The target is an inhibitor of the KinA sporulation pathway, a predicted exonuclease from the Terrabacteria group, and this sequence may be one domain of it: MRFIIVDLEATCRESGMPREEMEIIEIGAVELLSPIAEPTREFSRFVRPTLNPELSAFCTQLTGISQRDVDRAEGFSTVFPAFLDWIGPEPYTLCSWGAYDLTQFLQDLARHGLTPPPAFNATRHLNLKKRFADKLGTRPLGMATALRHVGLPLLGRHHRGIDDAYNIAALARLIL

The starting design is a 65-residue minibinder: QNYFKFDKELEKKFWKLRKFYREGREEEFKELLKTFTKEQLEEMNDNWPPGYLDALFDYIDEILR

The two are predicted to dock like this:
């Protein structure tokens, strides 16, 4: 069983915004062929938001994603099929650090009239934040805190969701 | 169909908590924090992008210890 470890970035504001108005602006993912494998492939694409096409300064500062990045990007209806093509036809488990990424995918899929793939549901999705907490006997931890807890470095080669996908993959190999 | 669903009252209350945190309103933060259940805090922690709320939840963990 291979694992697709995904990290999303989305529109946000410092003062907060309705959760249902948040939109994906980056899909970062890596593939693990087995629980102990190193990542074999990566996917990294920006996505142009529609409801709130102008990024807040807070969002840019938090994610490192610029207005130019999203303005030049394809929309979700183009990027998501490309993500599925990258995943390919072989069976997989969709994984992320928390439930957020799955629910954000489902929200954007619905907004764009796309049908969720079979692996994109709560019974098939693997919440690595919860799995880590259960296995290590901790409260649910944010990704950076979990890395410190197990003595792993925060990998900083890429400054986006793809960097976090690699960091999550390093944690995943300890608990899959 | 609405695939994403928070309890709207919980979400509003959590945003108020974040506001107090961001503005350094420590006493108001602590008083509001007491009104959350452990389960409500875990739900909010689980349903936002990684890294977005880490500092807030680290602070909550310190207060509740």
């Amino acid at each position: 069983m291979r694992f697709i470890i995904v990290d999303l970035e989305a529109t946000c504001r410092e003062s907060g915004m309705p959760r249902e108005e948040m939109e994906i602006i980056e899909i970062g993912a890596v593939e693990l062929l087995s629980p102990i494998a190193e990542p074999t492939r990566e996917f990294s694409r920006f996505v142009r938001p529609t409801l709130n096409p102008e990024l807040s300064a807070f969002c840019t500062q938090l994610t490192g994603i610029s207005q130019r990045d999203v303005d030049r990007a394809e929309g979700f209806s183009t990027v998501f099929p490309a993500f599925l093509d990258w995943i390919g036809p072989e069976p997989y488990t969709l994984c992320s650090w928390g439930a957020y990424d799955l629910t954000q995918f489902l929200q954007d899929l619905a907004r764009h009239g796309l049908t969720p793939p079979p692996a994109f549901n709560a019974t098939r999705h693997l919440n690595l934040k919860k799995r880590f907490a259960d296995k290590l006997g901790t409260r649910p931890l944010g990704m950076a805190t979990a890395l410190r807890h197990v003595g792993l470095p925060l990998l900083g080669r890429h400054h986006r969701g793809i960097d976090d996908a690699y960091n999550i993959a390093a944690l995943a190999r300890l608990i899959l | 169909q609405n695939y994403f669903k928070f309890d709207k009252e919980l979400e509003k209350k959590f945003w108020k908590l974040r506001k107090f945190y961001r503005e350094g309103r420590e006493e108001e933060f602590k008083e509001l924090l007491k009104t959350f259940t452990k389960e409500q805090l875990e739900e909010m922690n689980d349903n936002w992008p990684p890294g977005y709320l880490d500092a807030l939840f680290d602070y909550i963990d310190e207060i509740l210890r």

The site includes a target stretch from Cys12 to Met22, nonpolar Phe58 and Leu62, a helix bearing Tyr100 to Ala110, and a polar region containing Lys129, Arg139 and His158. The binder meets it with its N-terminal loop, helices 1, 3 and 4, and the loop joining the last two. All structures and binding outcomes here come from computation, not measurement.

## Variant 1: N47E/Y52F/D58N

The binder's Asn47 hydrogen-bonds through its backbone to target Arg19, and its Asp58 grazes target Thr145. Its Tyr52 rests on target Cys12, Phe58 and Leu62 and hydrogen-bonds to the Arg13 backbone.

This binder is predicted to underperform the starting design, which stays. No reliable pose emerges. Losing the Tyr52 hydroxyl may matter, but the changes cannot be separated.

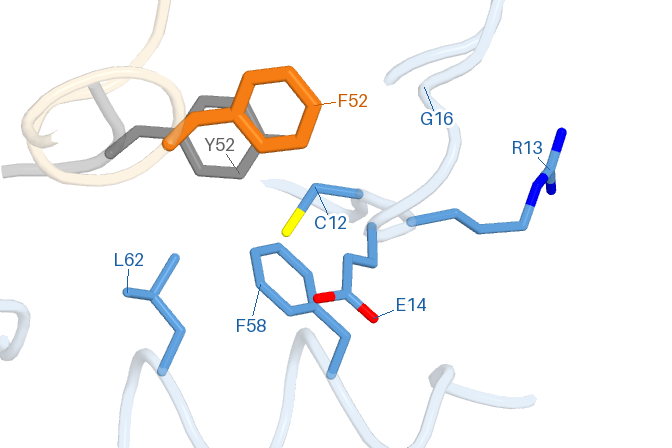
Y52F near target Cys12, Arg13, Phe58 and Leu62, with the old side chain gray, the new one orange and target residues blue. Here and below, any dashes link polar atoms that lie close in one sampled model; the text counts only contacts that most of the models share.

## Variant 2: F4Y/W48Y/D61Y

The binder's loop residues Phe4 and Trp48 lie against target Arg19, with Trp48 also reaching Met22. In helix 4, Asp61 forms a salt bridge with target Arg139.

The prediction is a better binder, and all three changes carry forward. Tyr4 and Tyr48 keep the old contacts, while Tyr61 packs against Arg139. An aromatic ring can suit arginine's flat, charged end, though no single change can be credited.

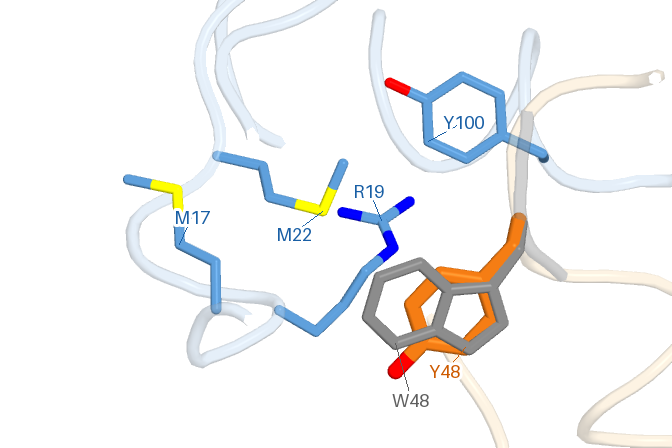
W48Y beside target Met17, Arg19, Met22 and Tyr100.

## Variant 3: W15Y/G51V

Trp15, in binder helix 1, lies on target Gly16. Gly51, in helix 4, only brushes target His158 and His159.

This sequence is predicted to bind much more tightly, and both changes are kept. Tyr15 adds packing on target Met17 and a hydrogen bond to its backbone, as the binder's Tyr52 also bonds there. Val51 settles against target Cys12, Phe58 and Leu62. Covering that nonpolar patch and pairing with exposed backbone probably both help.

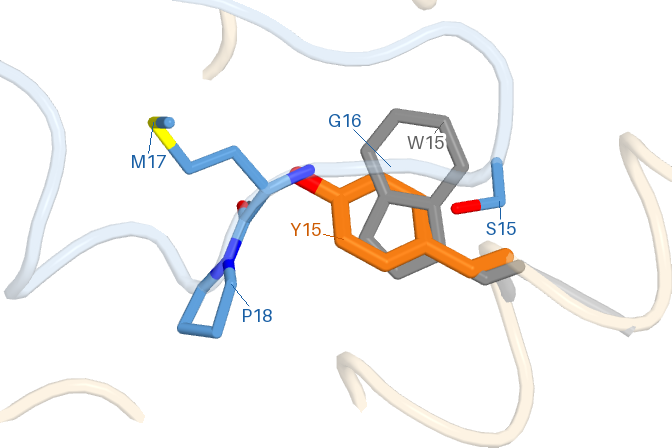
W15Y beside target Ser15, Gly16, Met17 and Pro18.

## Variant 4: Y4F/R18Y/Y52D

The binder's Tyr4 now lies on target Leu106, Gln107 and Ala110, and its Arg18 hydrogen-bonds to the target's Glu14 backbone. Tyr52 contacts target Cys12, Gly16 and Met22 and bonds to the Arg13 and Met17 backbones.

The predicted effect is much weaker binding, so the variant is dropped. Phe4 stays on the same target helix, but Tyr18 only skims target Phe58, and Asp52 scarcely reaches target His159. A short, charged aspartate probably cannot replace tyrosine's packing and reach.

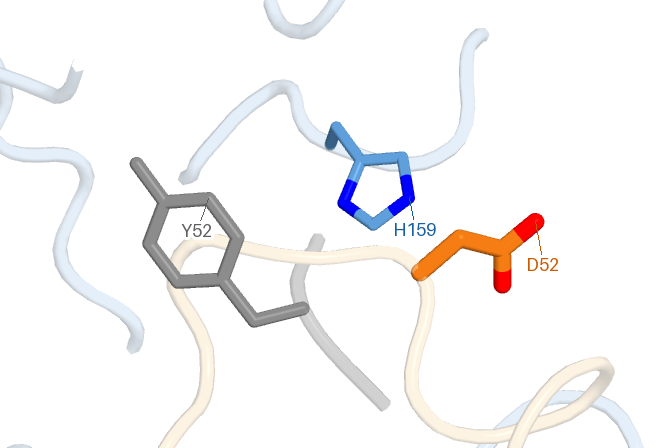
Y52D near target His159, with the old binder laid onto the new pose.

## Variant 5: E11A/Y48W/P49Y

Glu11, in binder helix 1, touches target Pro18 and Arg19 and bonds to the latter's backbone. In the binder loop, Tyr48 leans on Arg19, and Pro49 on target Met22 and Tyr100.

This variant seems, by prediction, to bind less strongly than the best design so far, and is set aside. Ala11 has no lasting contact, Trp48 retains Arg19, and Tyr49 extends to target Glu9, Ala10 and Cys12. Those gains may not repay losing Glu11's bond and proline's rigidity.

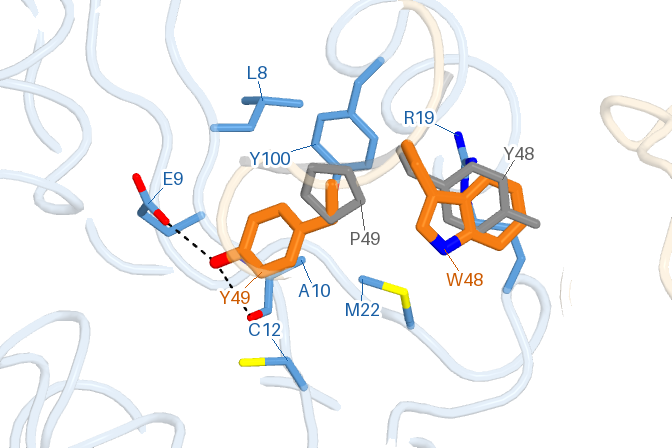
P49Y and Y48W among target Glu9, Ala10, Cys12, Arg19, Met22 and Tyr100.

## Variant 6: Y4M/Y61P

The binder's Tyr4 covers target Leu106, Gln107 and Ala110, and its Tyr61 meets target Arg139.

Carrying these changes, the binder is predicted to underperform the best design so far, which stands. Met4 loses Ala110, while Pro61 still touches Arg139. Proline may distort helix 4, and the binder's Asp46 also loses its bonds to target Ala99.

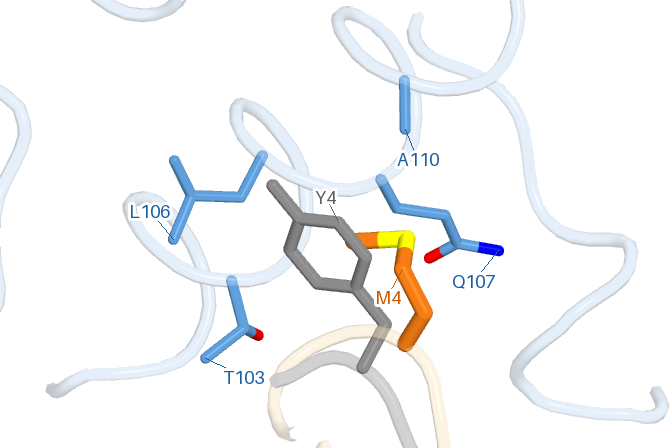
Y4M beside target Thr103, Leu106, Gln107 and Ala110.

## Variant 7: Y4F/D54N/D58M

Alongside the change at binder Tyr4 on the target helix, two helix 4 aspartates are replaced. Asp54 hydrogen-bonds to target His158, and Asp58 to target Thr145.

The prediction is a far worse binder, which is discarded. Phe4 keeps Tyr4's packing, but Asn54 and Met58 only graze target His159 and Thr145, respectively. The lost hydrogen bonds are a plausible cause.

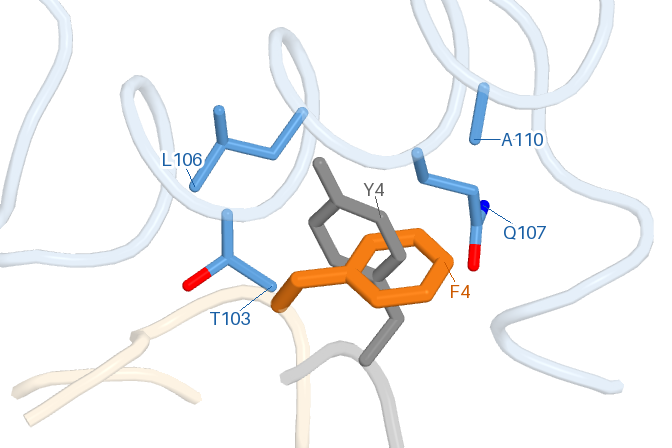
Y4F beside target Thr103, Leu106, Gln107 and Ala110.

## Variant 8: F6H

Phe6, in the binder's N-terminal loop, sits against target Arg19 and Gln107.

The sequence containing F6H is predicted to bind about as tightly, and is not adopted. His6 touches target Arg19 and Glu20, suggesting that these polar neighbors accept either ring.

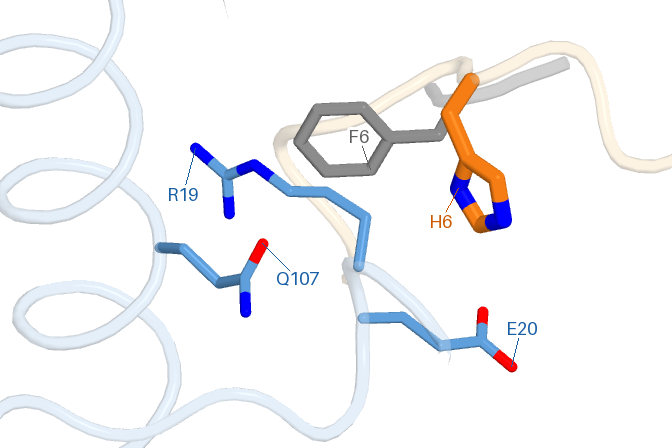
F6H beside target Arg19, Glu20 and Gln107.

## Variant 9: Y48M

The binder's loop residue Tyr48 rests on target Arg19.

The expected effect is neither stronger nor weaker binding, and Tyr48 stays. Met48 only brushes target Tyr100, while the binder's Pro49 picks up Arg19. That compensation may explain why the ring appears dispensable.

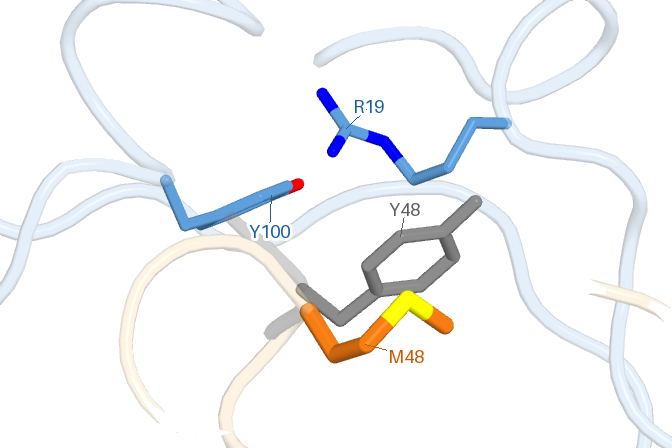
Y48M near target Arg19 and Tyr100.

## Variant 10: D46G/Y52R

Asp46, in binder helix 3, bonds backbone to backbone with target Ala99 and Tyr100, and also hydrogen-bonds to Asn127. The binder's Tyr52 holds the target stretch from Cys12 to Met22.

The modelled variant binds far less strongly than the best design so far and is dropped. Its placement is uncertain. Glycine may loosen helix 3, and arginine may fit Tyr52's partly nonpolar niche poorly.

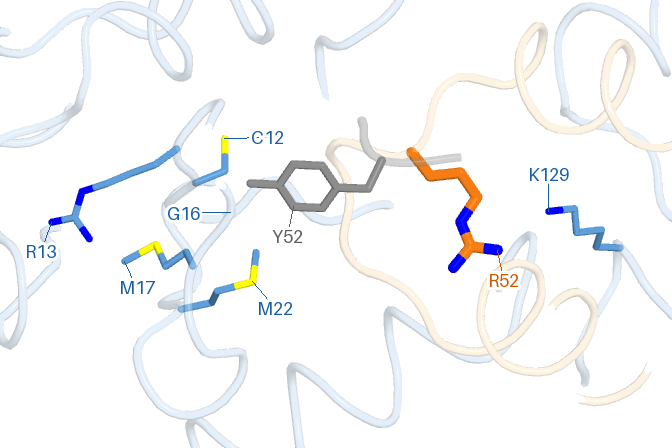
Y52R with target Cys12, Arg13, Gly16, Met17, Met22 and Lys129.

## Variant 11: R22A/V51L/Y61F

The binder's Arg22, in helix 1, forms a salt bridge with target Glu14. Its Val51 covers target Cys12, Phe58 and Leu62, and its Tyr61 meets target Arg139.

This binder is predicted to fall far short of the best design so far, and is not kept. Ala22 makes no stable contact, Leu51 loses Phe58 but bonds through its backbone to target His159, and Phe61 hardly reaches Arg139. Bulkier leucine might shift the binder, since its Asp46 also loses bonds to target Ala99.

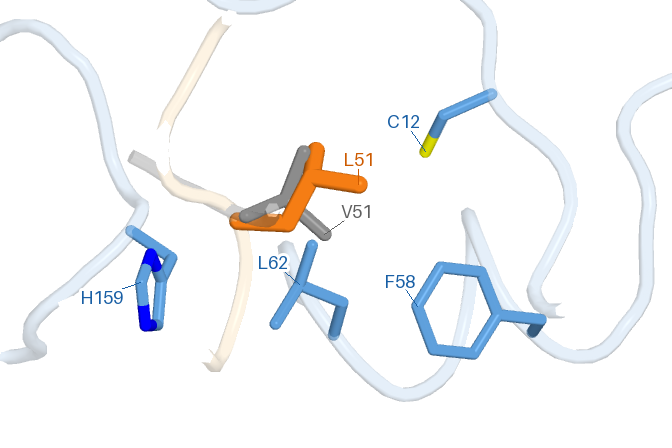
V51L among target Cys12, Phe58, Leu62 and His159.

## Variant 12: Y3F/Y15W/P49D

The binder's Tyr3 currently has no persistent contact. Its Tyr15 lies on target Gly16 and Met17, bonding to the Met17 backbone, and its Pro49 touches target Met22 and Tyr100.

The prediction is a much worse binder, so nothing carries forward. Phe3 remains unengaged, Trp15 keeps only Gly16, and Asp49 inherits proline's contacts. Losing the Met17 bond and placing charge against nonpolar surfaces could both contribute.

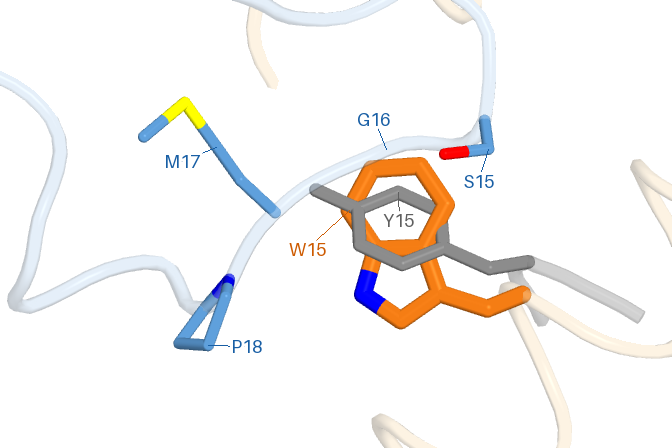
Y15W beside target Ser15, Gly16, Met17 and Pro18.

## Variant 13: E11A/Y52R/D54A

All three binder residues make hydrogen bonds: Glu11 to the target's Arg19 backbone, Tyr52 to its Arg13 and Met17 backbones, and Asp54 to its His158.

This sequence is predicted to bind much more loosely and is set aside. No dependable pose is found, perhaps because several anchors go at once.

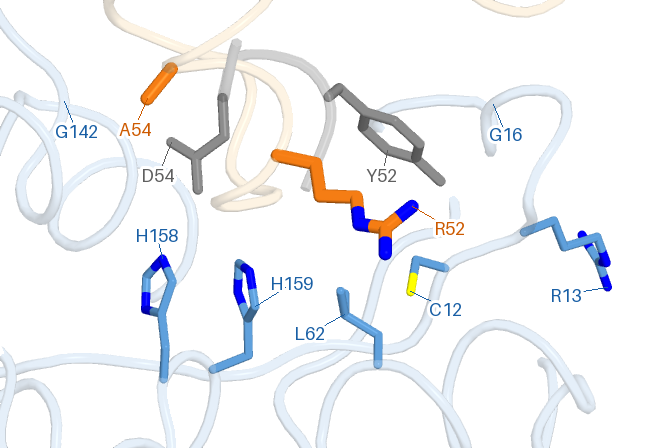
Y52R and D54A near target Cys12, Arg13, His158 and His159, with the variant laid onto the earlier design's pose.

## Variant 14: R18W

Arg18, in binder helix 1, hydrogen-bonds to the backbone of target Glu14.

The predicted effect of R18W is stronger binding, and the change carries forward. Trp18 keeps that bond, while the binder's Arg22 trades its Glu14 salt bridge for a bond to the same residue's backbone. Tryptophan may present its NH donor more rigidly than arginine, though the contacts do not clearly explain the gain.

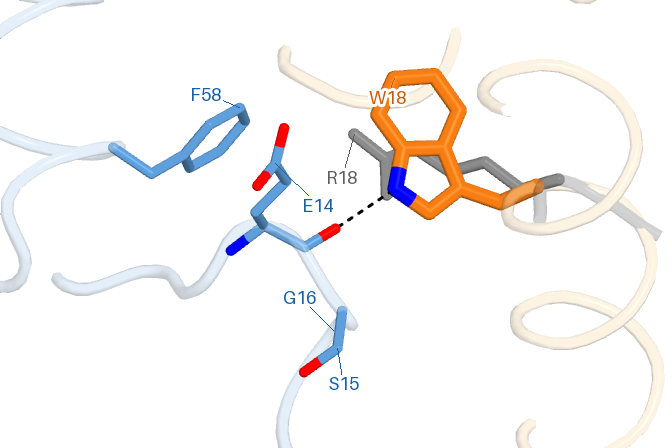
R18W beside target Glu14, Ser15, Gly16 and Phe58.

## Variant 15: Y15R/D54F

The binder's Tyr15 packs against target Gly16 and Met17 and bonds to the Met17 backbone. Its Asp54 now only skims target His158.

In the prediction, this variant binds far less strongly than the best design so far, which is retained. Arg15 keeps the packing without the bond, and Phe54 merely grazes target Ala144. The binder's Lys8 and Glu11 also lose their bonds to target Glu20 and Arg19, suggesting that helix 1 loosens its grip.

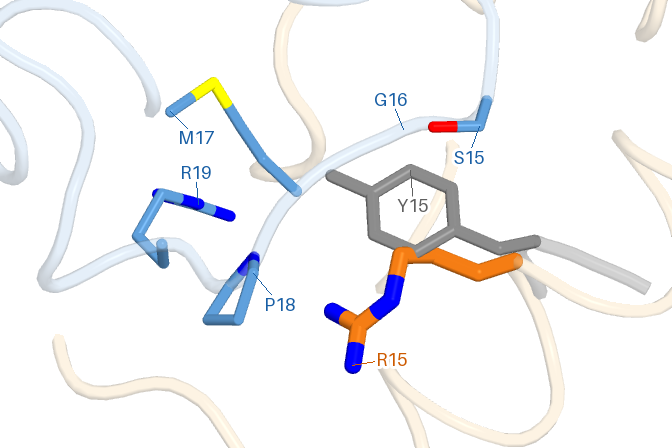
Y15R beside target Ser15, Gly16, Met17, Pro18 and Arg19.

## What the target wants

The best design overall is variant 14, carrying F4Y/W15Y/R18W/W48Y/G51V/D61Y: QNYYKFDKELEKKFYKLWKFYREGREEEFKELLKTFTKEQLEEMNDNYPPVYLDALFDYIYEILR

It is predicted to bind far better than the start, with a confidently modelled interface.

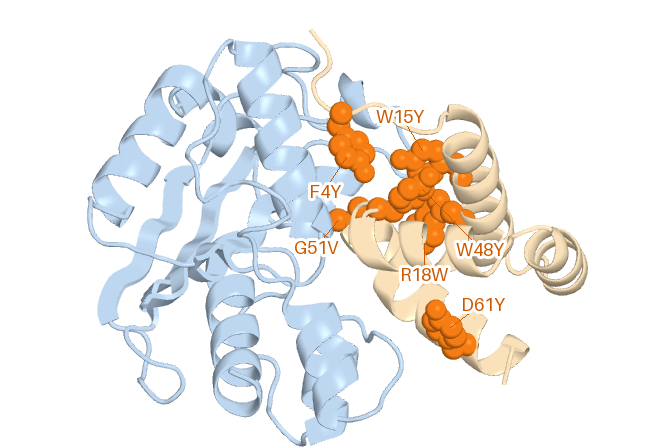
The final complex, with the target pale blue, the binder pale orange and the changed side chains as orange spheres.

The predictions favor side chains that hydrogen-bond to the target's backbone from Arg13 to Arg19: tyrosines at binder positions 15 and 52, tryptophan at 18 and glutamate at 11. They also favor compact, nonpolar Val51 against target Cys12 and Leu62, and Pro49 against target Met22 and Tyr100. Around these, the binder's Tyr4 and Asp46 engage the target near Ala99 to Thr103, while its Asp58 and Tyr61 meet target Arg148 and Arg139. Binder positions 6 and 48 appear more tolerant.

The predictions argue against replacing the binder's Tyr15, Tyr52 or aspartates 46, 54 and 58, and against charge at 49, extra bulk at 51 or proline at 61. These cautions rest on combined changes, as R18W is the only predicted gain isolated to one position.